# Reading a minibinder's interface with a winged helix-turn-helix regulator

The starting design is a 93-residue minibinder that rests its first and fourth helices against its target, a winged helix-turn-helix transcriptional regulator.

Target sequence: MKKIKYGAFCELYGKSLRNRALEYVLELNRLDFAVGDLAREIGISRPKAYQIIGELEKEELVRKSRIVGGTQLYVLNETDGRVKILRKAFRECLKSVMEYHEAGKIALSA

Starting binder: DDRFQYYARRVHIILKKKRAAEEDPKLKRLYRDLIRANEEVVAVYDDPDSSDAERRRALRRFQKAQRALRDARGTPDDLDVIIAHYIYLVRQQ

Computed backbone of the complex, before any changes:
């Protein structure tokens, strides 16, 4: 079984598969994705990934974008106010890690 | 390490898609330059025989390409924070 690699967002908000899936979607900088790719990249089963993305879609945090080669793609629902909050939180989690380790602050200068 | 490689792939994919969608020839070239610079960072850091000097030079070239793109784009983008975090991870290697 592949070990799940939780990032800064999950470290702060909880190491759940739902939060890891949200983190993956946030890491894509609003690009669309296939559920199968999400499952592979974060190390969860395809049925579990479909369950989570289905829940996020029902909550309107993600939406269907387009179909490519018969595969439905999804994207972050970027106009949703809660999504805007999540994007800001994700950015702040990354900044926090870098600020705690002073070497990372140089990369943000400019 | 696994986190570095993961984010290197994310950055690569994001940059390729942004370049493909970009209509301004200057910005398209700057995206290409940044993609090529990232490929060099990955190649140098994956090579166990590479020197610290080679690694620092590759990273500096990547950072220069990022600054050029950011300056030419002129507007904030979450990509800037994502790349800063990626550079942080590279430095941890």
């Amino acid at each position: 079984m592949k070990k799940i690699k939780y990032g800064a967002f999950c470290e702060l908000y909880g190491k759940s598969l739902r939060n890891r899936a949200l983190e993956y979607v946030l890491e894509l900088n609003r690009l669309d994705f296939a559920v199968g790719d999400l499952a592979r990249e974060i190390g969860i089963s395809r049925p579990k990934a479909y369950q989570i993305i289905g829940e996020l879609e029902k909550e309107e945090l993600v939406r269907k974008s387009r179909i490519v080669g018969g595969t439905q793609l999804y994207v972050l629902n970027e106009t949703d106010g809660r999504v805007k909050i999540l994007r800001k939180a994700f950015r702040e989690c990354l900044k926090s890690v870098m600020e705690y380790h002073e070497a990372g602050k140089i990369a943000l200068s400019a | 390490d696994d986190r570095f490689q993961y984010y290197a792939r994310r950055v690569h994919i994001i940059l390729k898609k942004k370049r493909a969608a970009e209509e301004d020839p200057k910005l398209k070239r700057l995206y290409r330059d940044l993609i090529r610079a990232n490929e060099e960072v990955v190649a140098v850091y994956d090579d166990p025989d590479s020197s610290d000097a080679e690694r620092r030079r590759a990273l500096r070239r990547f950072q220069k390409a990022q600054r050029a793109l950011r300056d030419a784009r002129g507007t904030p983008d979450d990509l800037d924070v994502i790349i800063a975090h990626y550079i942080y991870l590279v430095r941890q290697q």

Helix 1 makes mostly polar contacts: Tyr6 and Tyr7 hydrogen-bond to target Glu27, while Arg9 and Arg10 form salt bridges with target Glu41. Helix 4 lies along a largely hydrophobic stripe running from target Phe90 to His101. All structures and effects described here come from computer prediction, not from measurement.

Each round makes substitutions in the reference, meaning the best binder so far.

## The polar contacts and their neighbours

Round 1 swaps in p.Tyr6Ile and p.Gln63Met, and the binder ends up far weaker in the prediction. Binder Tyr6 hydrogen-bonds to target Arg20 and Glu27, which an isoleucine side chain cannot do, while Gln63 on helix 3 has no stable contact. The variant cannot be placed reliably, so blaming the lost tyrosine is an inference.

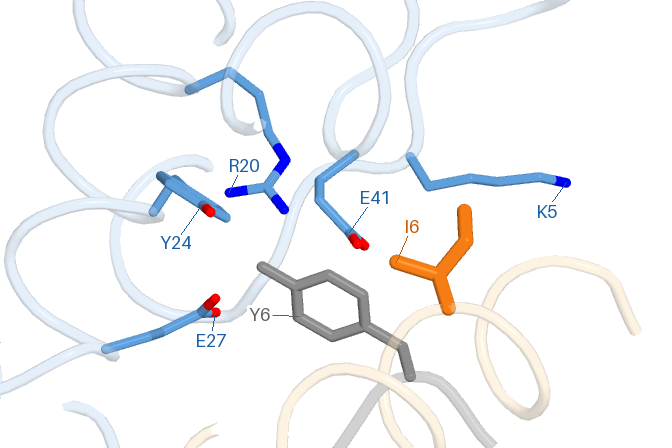
Binder p.Tyr6Ile, with the old side chain in gray, the new one in orange, and target residues including Arg20 and Glu27 in blue. These views use one predicted model apiece and draw its polar contacts as dashes; some don't hold up in repeat predictions, and the text doesn't count them.

Carrying p.Tyr7Asp and p.Asp78His in round 2, the binder is predicted to bind far worse than the reference. No trustworthy binding mode emerges. Aspartate may repel target Glu27, the former partner of Tyr7, and histidine cannot replace the salt bridges from Asp78, on helix 4, to target Arg87 and Arg91.

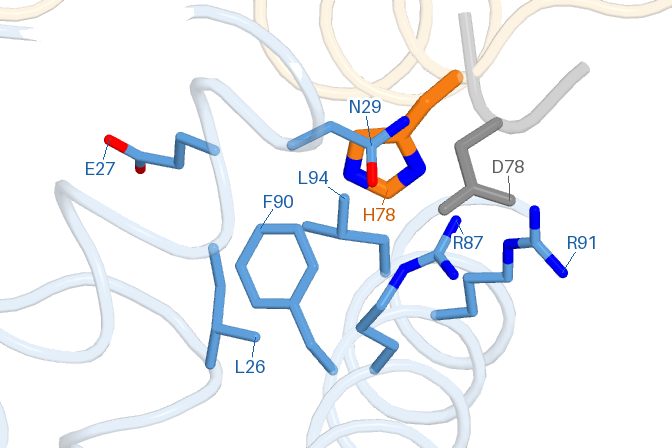
Binder p.Asp78His near target Asn29, Arg87 and Arg91.

According to the prediction, round 3's variant, p.Lys17Tyr with p.Lys18Ile, binds far worse than the reference. On helix 1, Lys17 leans on target Leu31, and Lys18 sits near the like-charged target Arg30. Removing that repulsion sounds helpful, but the double variant has no clear position on the target.

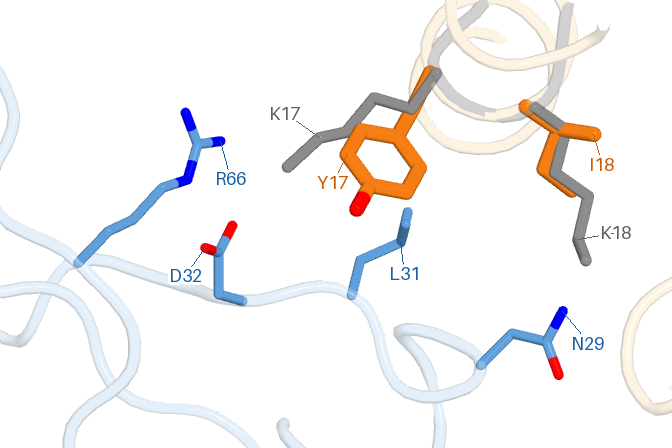
Binder p.Lys17Tyr and p.Lys18Ile, laid onto the earlier pose, near target Asn29, Leu31, Asp32 and Arg66.

Swap in p.Tyr6Phe and p.Tyr88Trp for round 4, and modelled binding becomes far weaker. Phenylalanine lacks the hydroxyl of binder Tyr6, and tryptophan may be too bulky where Tyr88, on helix 4, meets target Val97, Met98 and His101. With no dependable structure, either could be responsible.

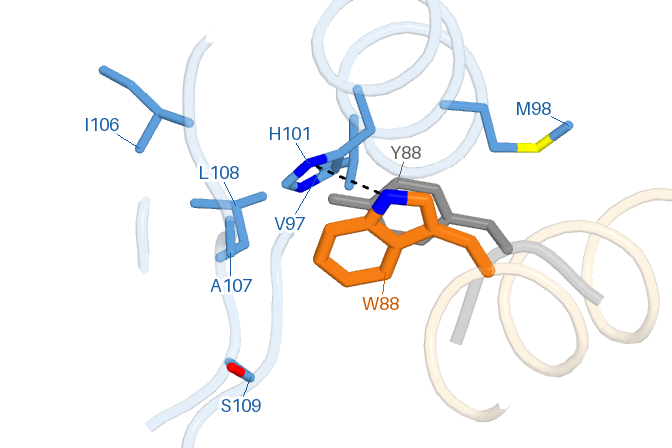
Binder p.Tyr88Trp beside target Val97, Met98 and His101.

With p.Arg3Leu and p.Ile14Gly, the round 5 binder is expected to bind far worse. In the reference, Arg3 hydrogen-bonds to the backbone of target Tyr6, and Ile14 covers target Leu28 and Leu31. Glycine removes that side chain and may loosen helix 1, though the variant's placement is too uncertain to tell.

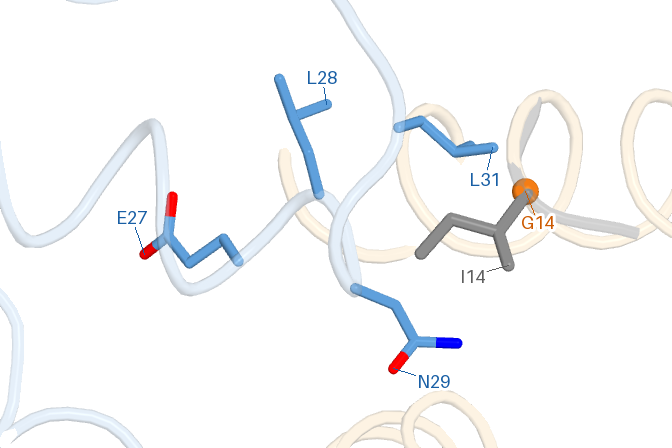
Binder p.Ile14Gly, laid onto the earlier pose, near target Leu28 and Leu31.

The prediction for round 6 puts p.Lys17Glu with p.Asp78Trp far below the reference. One reverses a charge beside target Leu31, and the other puts a large neutral ring where an acid pairs with target Arg87 and Arg91. No convincing complex is found, and the two effects cannot be separated.

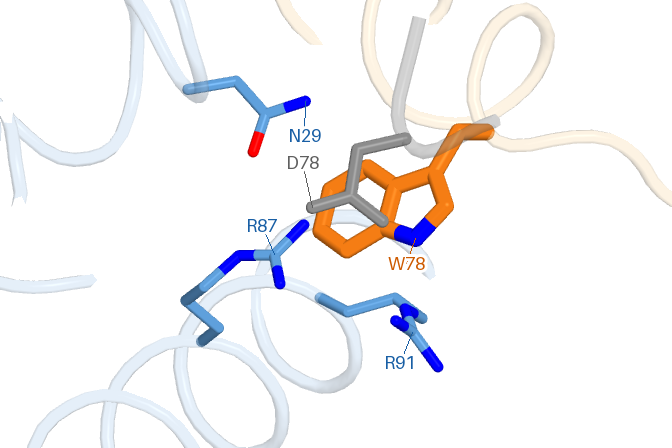
Binder p.Asp78Trp with target Asn29, Arg87 and Arg91.

Round 7 introduces p.Lys17Tyr alone, and the binder comes out far weaker in the calculation. This substitution is therefore enough to cost the design a well-defined pose. Lysine's flexible, positively charged side chain may suit the surface around target Leu31 and Asp32 better than a rigid ring.

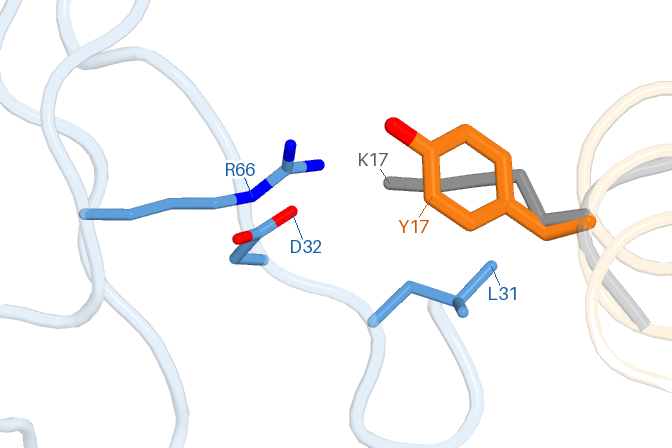
Binder p.Lys17Tyr, laid onto the earlier pose, near target Leu31, Asp32 and Arg66.

## Helix 4 and the hydrophobic stripe

Carrying p.Ile82Leu in round 8, the binder is predicted to bind worse than the reference, still the starting design. Ile82 sits against target Phe90, whereas leucine only grazes target Glu27, Phe90 and Leu94. Binder Tyr7 also loses its hydrogen bond to target Glu27. Leucine and isoleucine are the same size, so branching probably matters here.

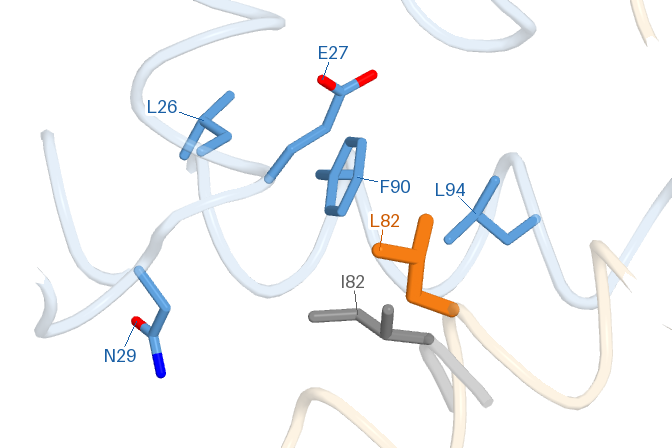
Binder p.Ile82Leu near target Glu27, Phe90 and Leu94.

According to the prediction, round 9's p.His85Phe variant binds better than the reference, and it takes over that role. Histidine contacts target Leu94 and Met98; phenylalanine keeps both and adds Val97. A larger, nonpolar ring plausibly fits this greasy patch better.

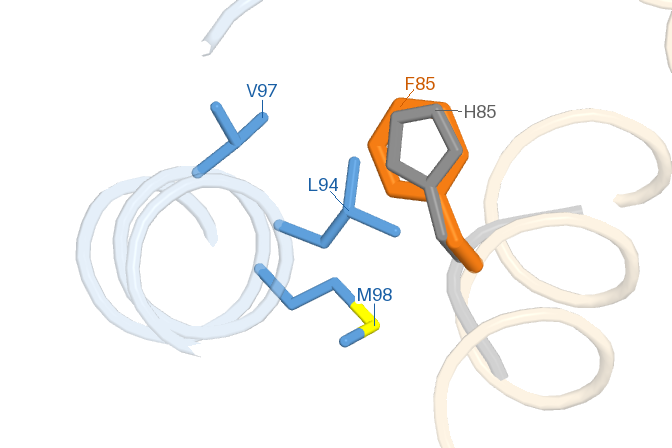
Binder p.His85Phe against target Leu94, Val97 and Met98.

Swap in p.Ala84Gly and p.Tyr88Arg for round 10, and predicted binding is far weaker. Glycine gives up alanine's contact with target Met98, while arginine keeps Met98 but loses the tyrosine's hold on target Val97 and His101. The binder shifts position, suggesting that this end of helix 4 depends on nonpolar packing.

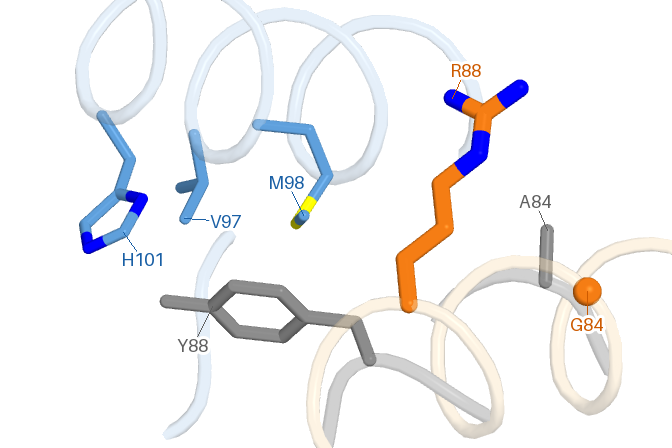
Binder p.Tyr88Arg and p.Ala84Gly with target Val97, Met98 and His101.

With p.Arg3Gln and p.Tyr88Phe, the round 11 binder is computed to bind better and becomes the reference. Position 3 only brushes the target before and after. Phe88 retains target Val97, Met98 and His101, and binder Gln92 now rests against His101 too. The hydroxyl at position 88 appears dispensable, although neither substitution can take sole credit.

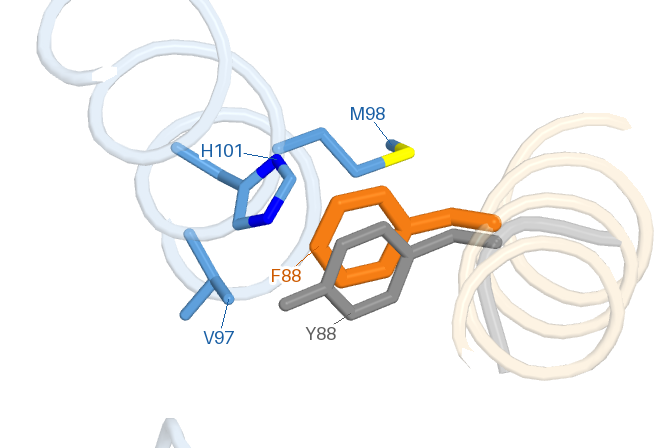
Binder p.Tyr88Phe beside target Val97, Met98 and His101.

## Along the two contact helices

The prediction has round 12's variant, p.Arg10Val with p.Ile14Tyr, binding far worse than the reference. Valine drops the salt bridge to target Glu41. Tyrosine keeps target Leu28 and Leu31 but loses Asn29, which also parts from binder Asp77, Leu79 and Ile82 and engages Asp78 instead. The larger ring may be disturbing the fit around this target loop.

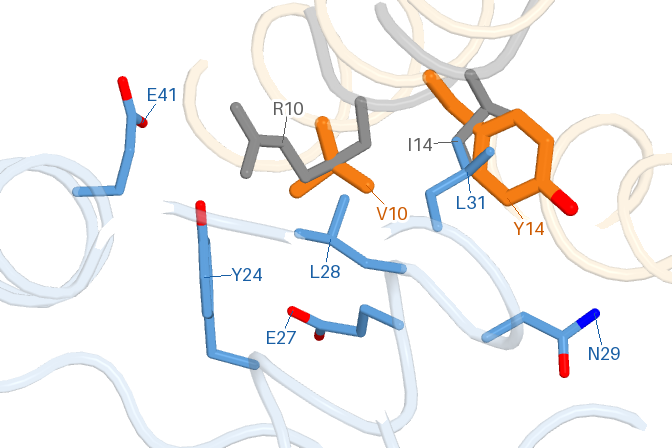
Binder p.Ile14Tyr and p.Arg10Val near target Leu28, Asn29, Leu31 and Glu41.

Round 13 brings in p.Leu89Val, and the modelled binder ends up weaker. Neither side chain at this helix 4 position makes lasting contact with the target. Binder Tyr7 loses target Glu27 and binder Ile14 loses target Asn29, but the contacts do not explain why.

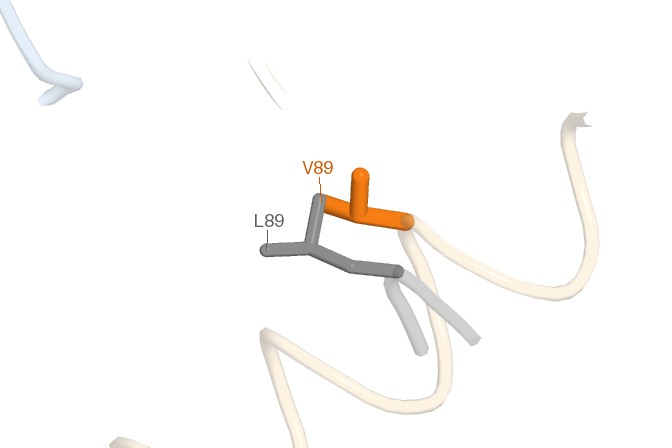
Binder p.Leu89Val, with no target residue close enough to draw.

Carrying p.Ile14Phe and p.Gln92Ala in round 14, the binder is expected to bind far worse. Alanine forfeits the glutamine's hydrogen bond and packing with target His101. Phe14 echoes Tyr14: it loses target Asn29, whose hydrogen bonds to binder Asp77 and Leu79 also disappear. That repetition casts suspicion on a ring at position 14 without isolating it.

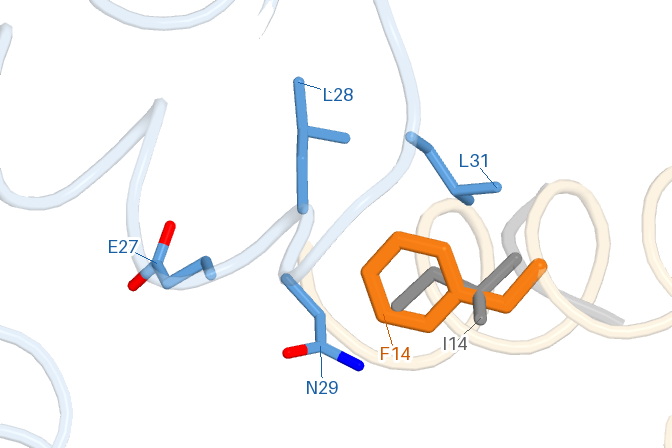
Binder p.Ile14Phe beside target Leu28, Asn29 and Leu31.

According to the prediction, round 15's variant, p.Arg10Ala with p.Val81Leu, binds better, and both substitutions are kept. Leu81 meets the same target Arg91, Leu94 and Lys95 as valine, perhaps filling the space more fully. Alanine gives up the salt bridge to target Glu41, so that loss alone is unlikely to explain round 12. The binder also resettles, with Gln3 and Tyr6 gaining contacts around target Lys5 and Tyr6, while binder Tyr7 leaves target Glu27 and Ile14 leaves target Leu28.

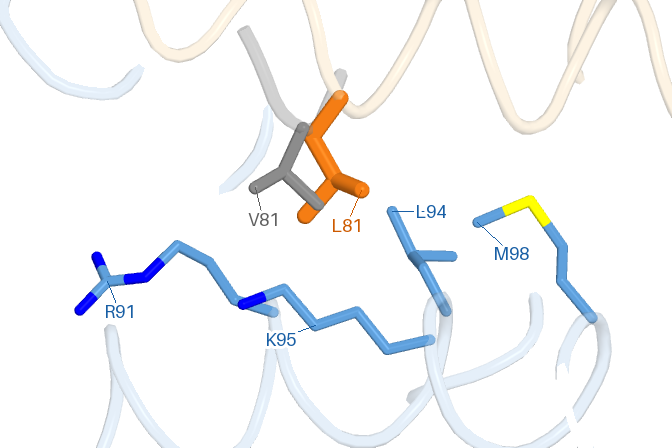
Binder p.Val81Leu among target Arg91, Leu94, Lys95 and Met98.

Swap in p.Ile13Leu and p.Ala21Leu for round 16, and the result is a stronger predicted binder and a new reference. Both sit on helix 1. Leu13 lies against target Glu41 as isoleucine does, and Leu21 just reaches target Leu31 and Arg66, where alanine has no regular contact. Binder Gln92 loses its hydrogen bond to target His101. These small changes do not clearly account for the gain.

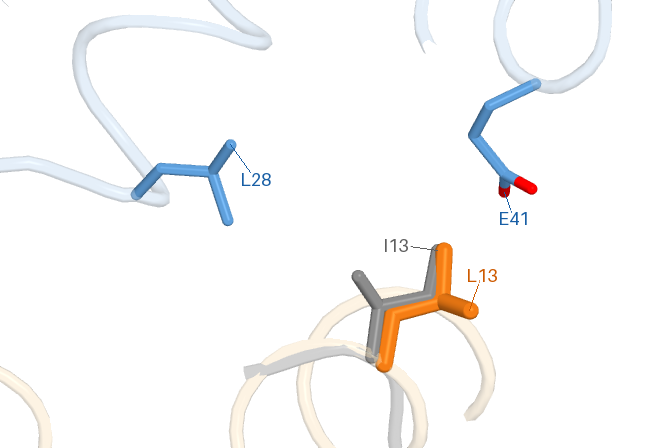
Binder p.Ile13Leu near target Leu28 and Glu41.

## The supporting helices and the binding face

With p.Glu39Ala and p.Arg73Ala, the round 17 binder is predicted to bind far worse than the reference. These residues, on helices 2 and 3, have no consistent target partner, yet the variant cannot be placed with confidence. Interface contacts offer no explanation; an effect on the binder's own fold is possible.

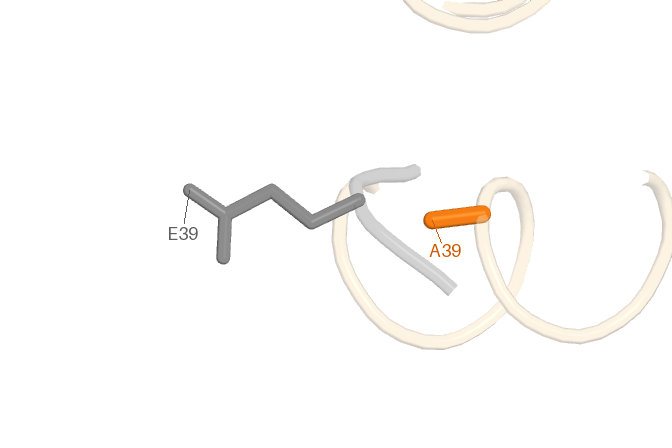
Binder p.Glu39Ala, laid onto the earlier pose, with no target residue close enough to draw.

In the calculation for round 18, the variant with p.Tyr6Trp and p.Ala84Leu binds far worse. Binder Tyr6 by now hydrogen-bonds to target Arg20, Glu23 and Glu27, a network tryptophan is unlikely to reproduce. Ala84 only skims target Met98, and leucine might crowd it. The variant yields no reliable arrangement to check either idea against.

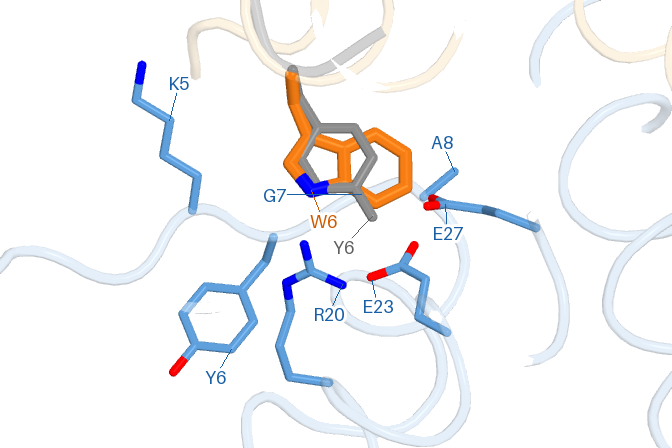
Binder p.Tyr6Trp, laid onto the earlier pose, near target Arg20, Glu23 and Glu27.

## The whole interface

The best design is the one from round 16, predicted to bind far better than the start. It carries p.Arg3Gln, p.Arg10Ala, p.Ile13Leu, p.Ala21Leu, p.Val81Leu, p.His85Phe and p.Tyr88Phe, and its interface is modelled with confidence.

Final binder: DDQFQYYARAVHLILKKKRALEEDPKLKRLYRDLIRANEEVVAVYDDPDSSDAERRRALRRFQKAQRALRDARGTPDDLDLIIAFYIFLVRQQ

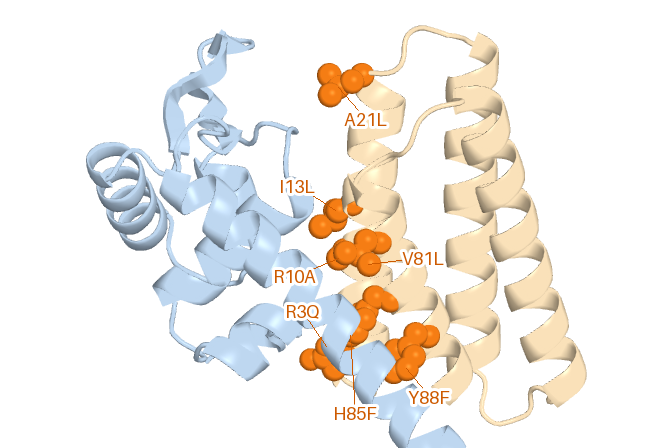
The final complex, with the target in pale blue, the binder in pale orange and side chains that differ from the start as orange spheres.

On binder helix 4, the predictions favor nonpolar side chains matched to the target's Phe90 to His101 stripe: leucine at 81, isoleucine at 82, and phenylalanine at 85 and 88. Only the gain from Phe85 is shown in isolation. Nearby, they favor keeping Asp78, which finishes paired with target Asn29 and Arg30.

On helix 1, they favor tyrosine at 6 for target Arg20, Glu23 and Glu27, isoleucine at 14, and lysine at 17, which lies across target Leu28 and Leu31 and hydrogen-bonds to the Asp32 backbone. Binder Gln3 and Tyr7 also bond to the target's backbone, and Arg9 holds target Glu41, while position 10 can be small.

The clearest things to avoid are tyrosine at binder position 17, leucine at 82 and valine at 89, each predicted to weaken binding by itself. Paired substitutions also caution against replacing Tyr6 or Asp78, putting glycine or a ring at 14, placing arginine at 88, or assuming that residues away from the interface are free to change.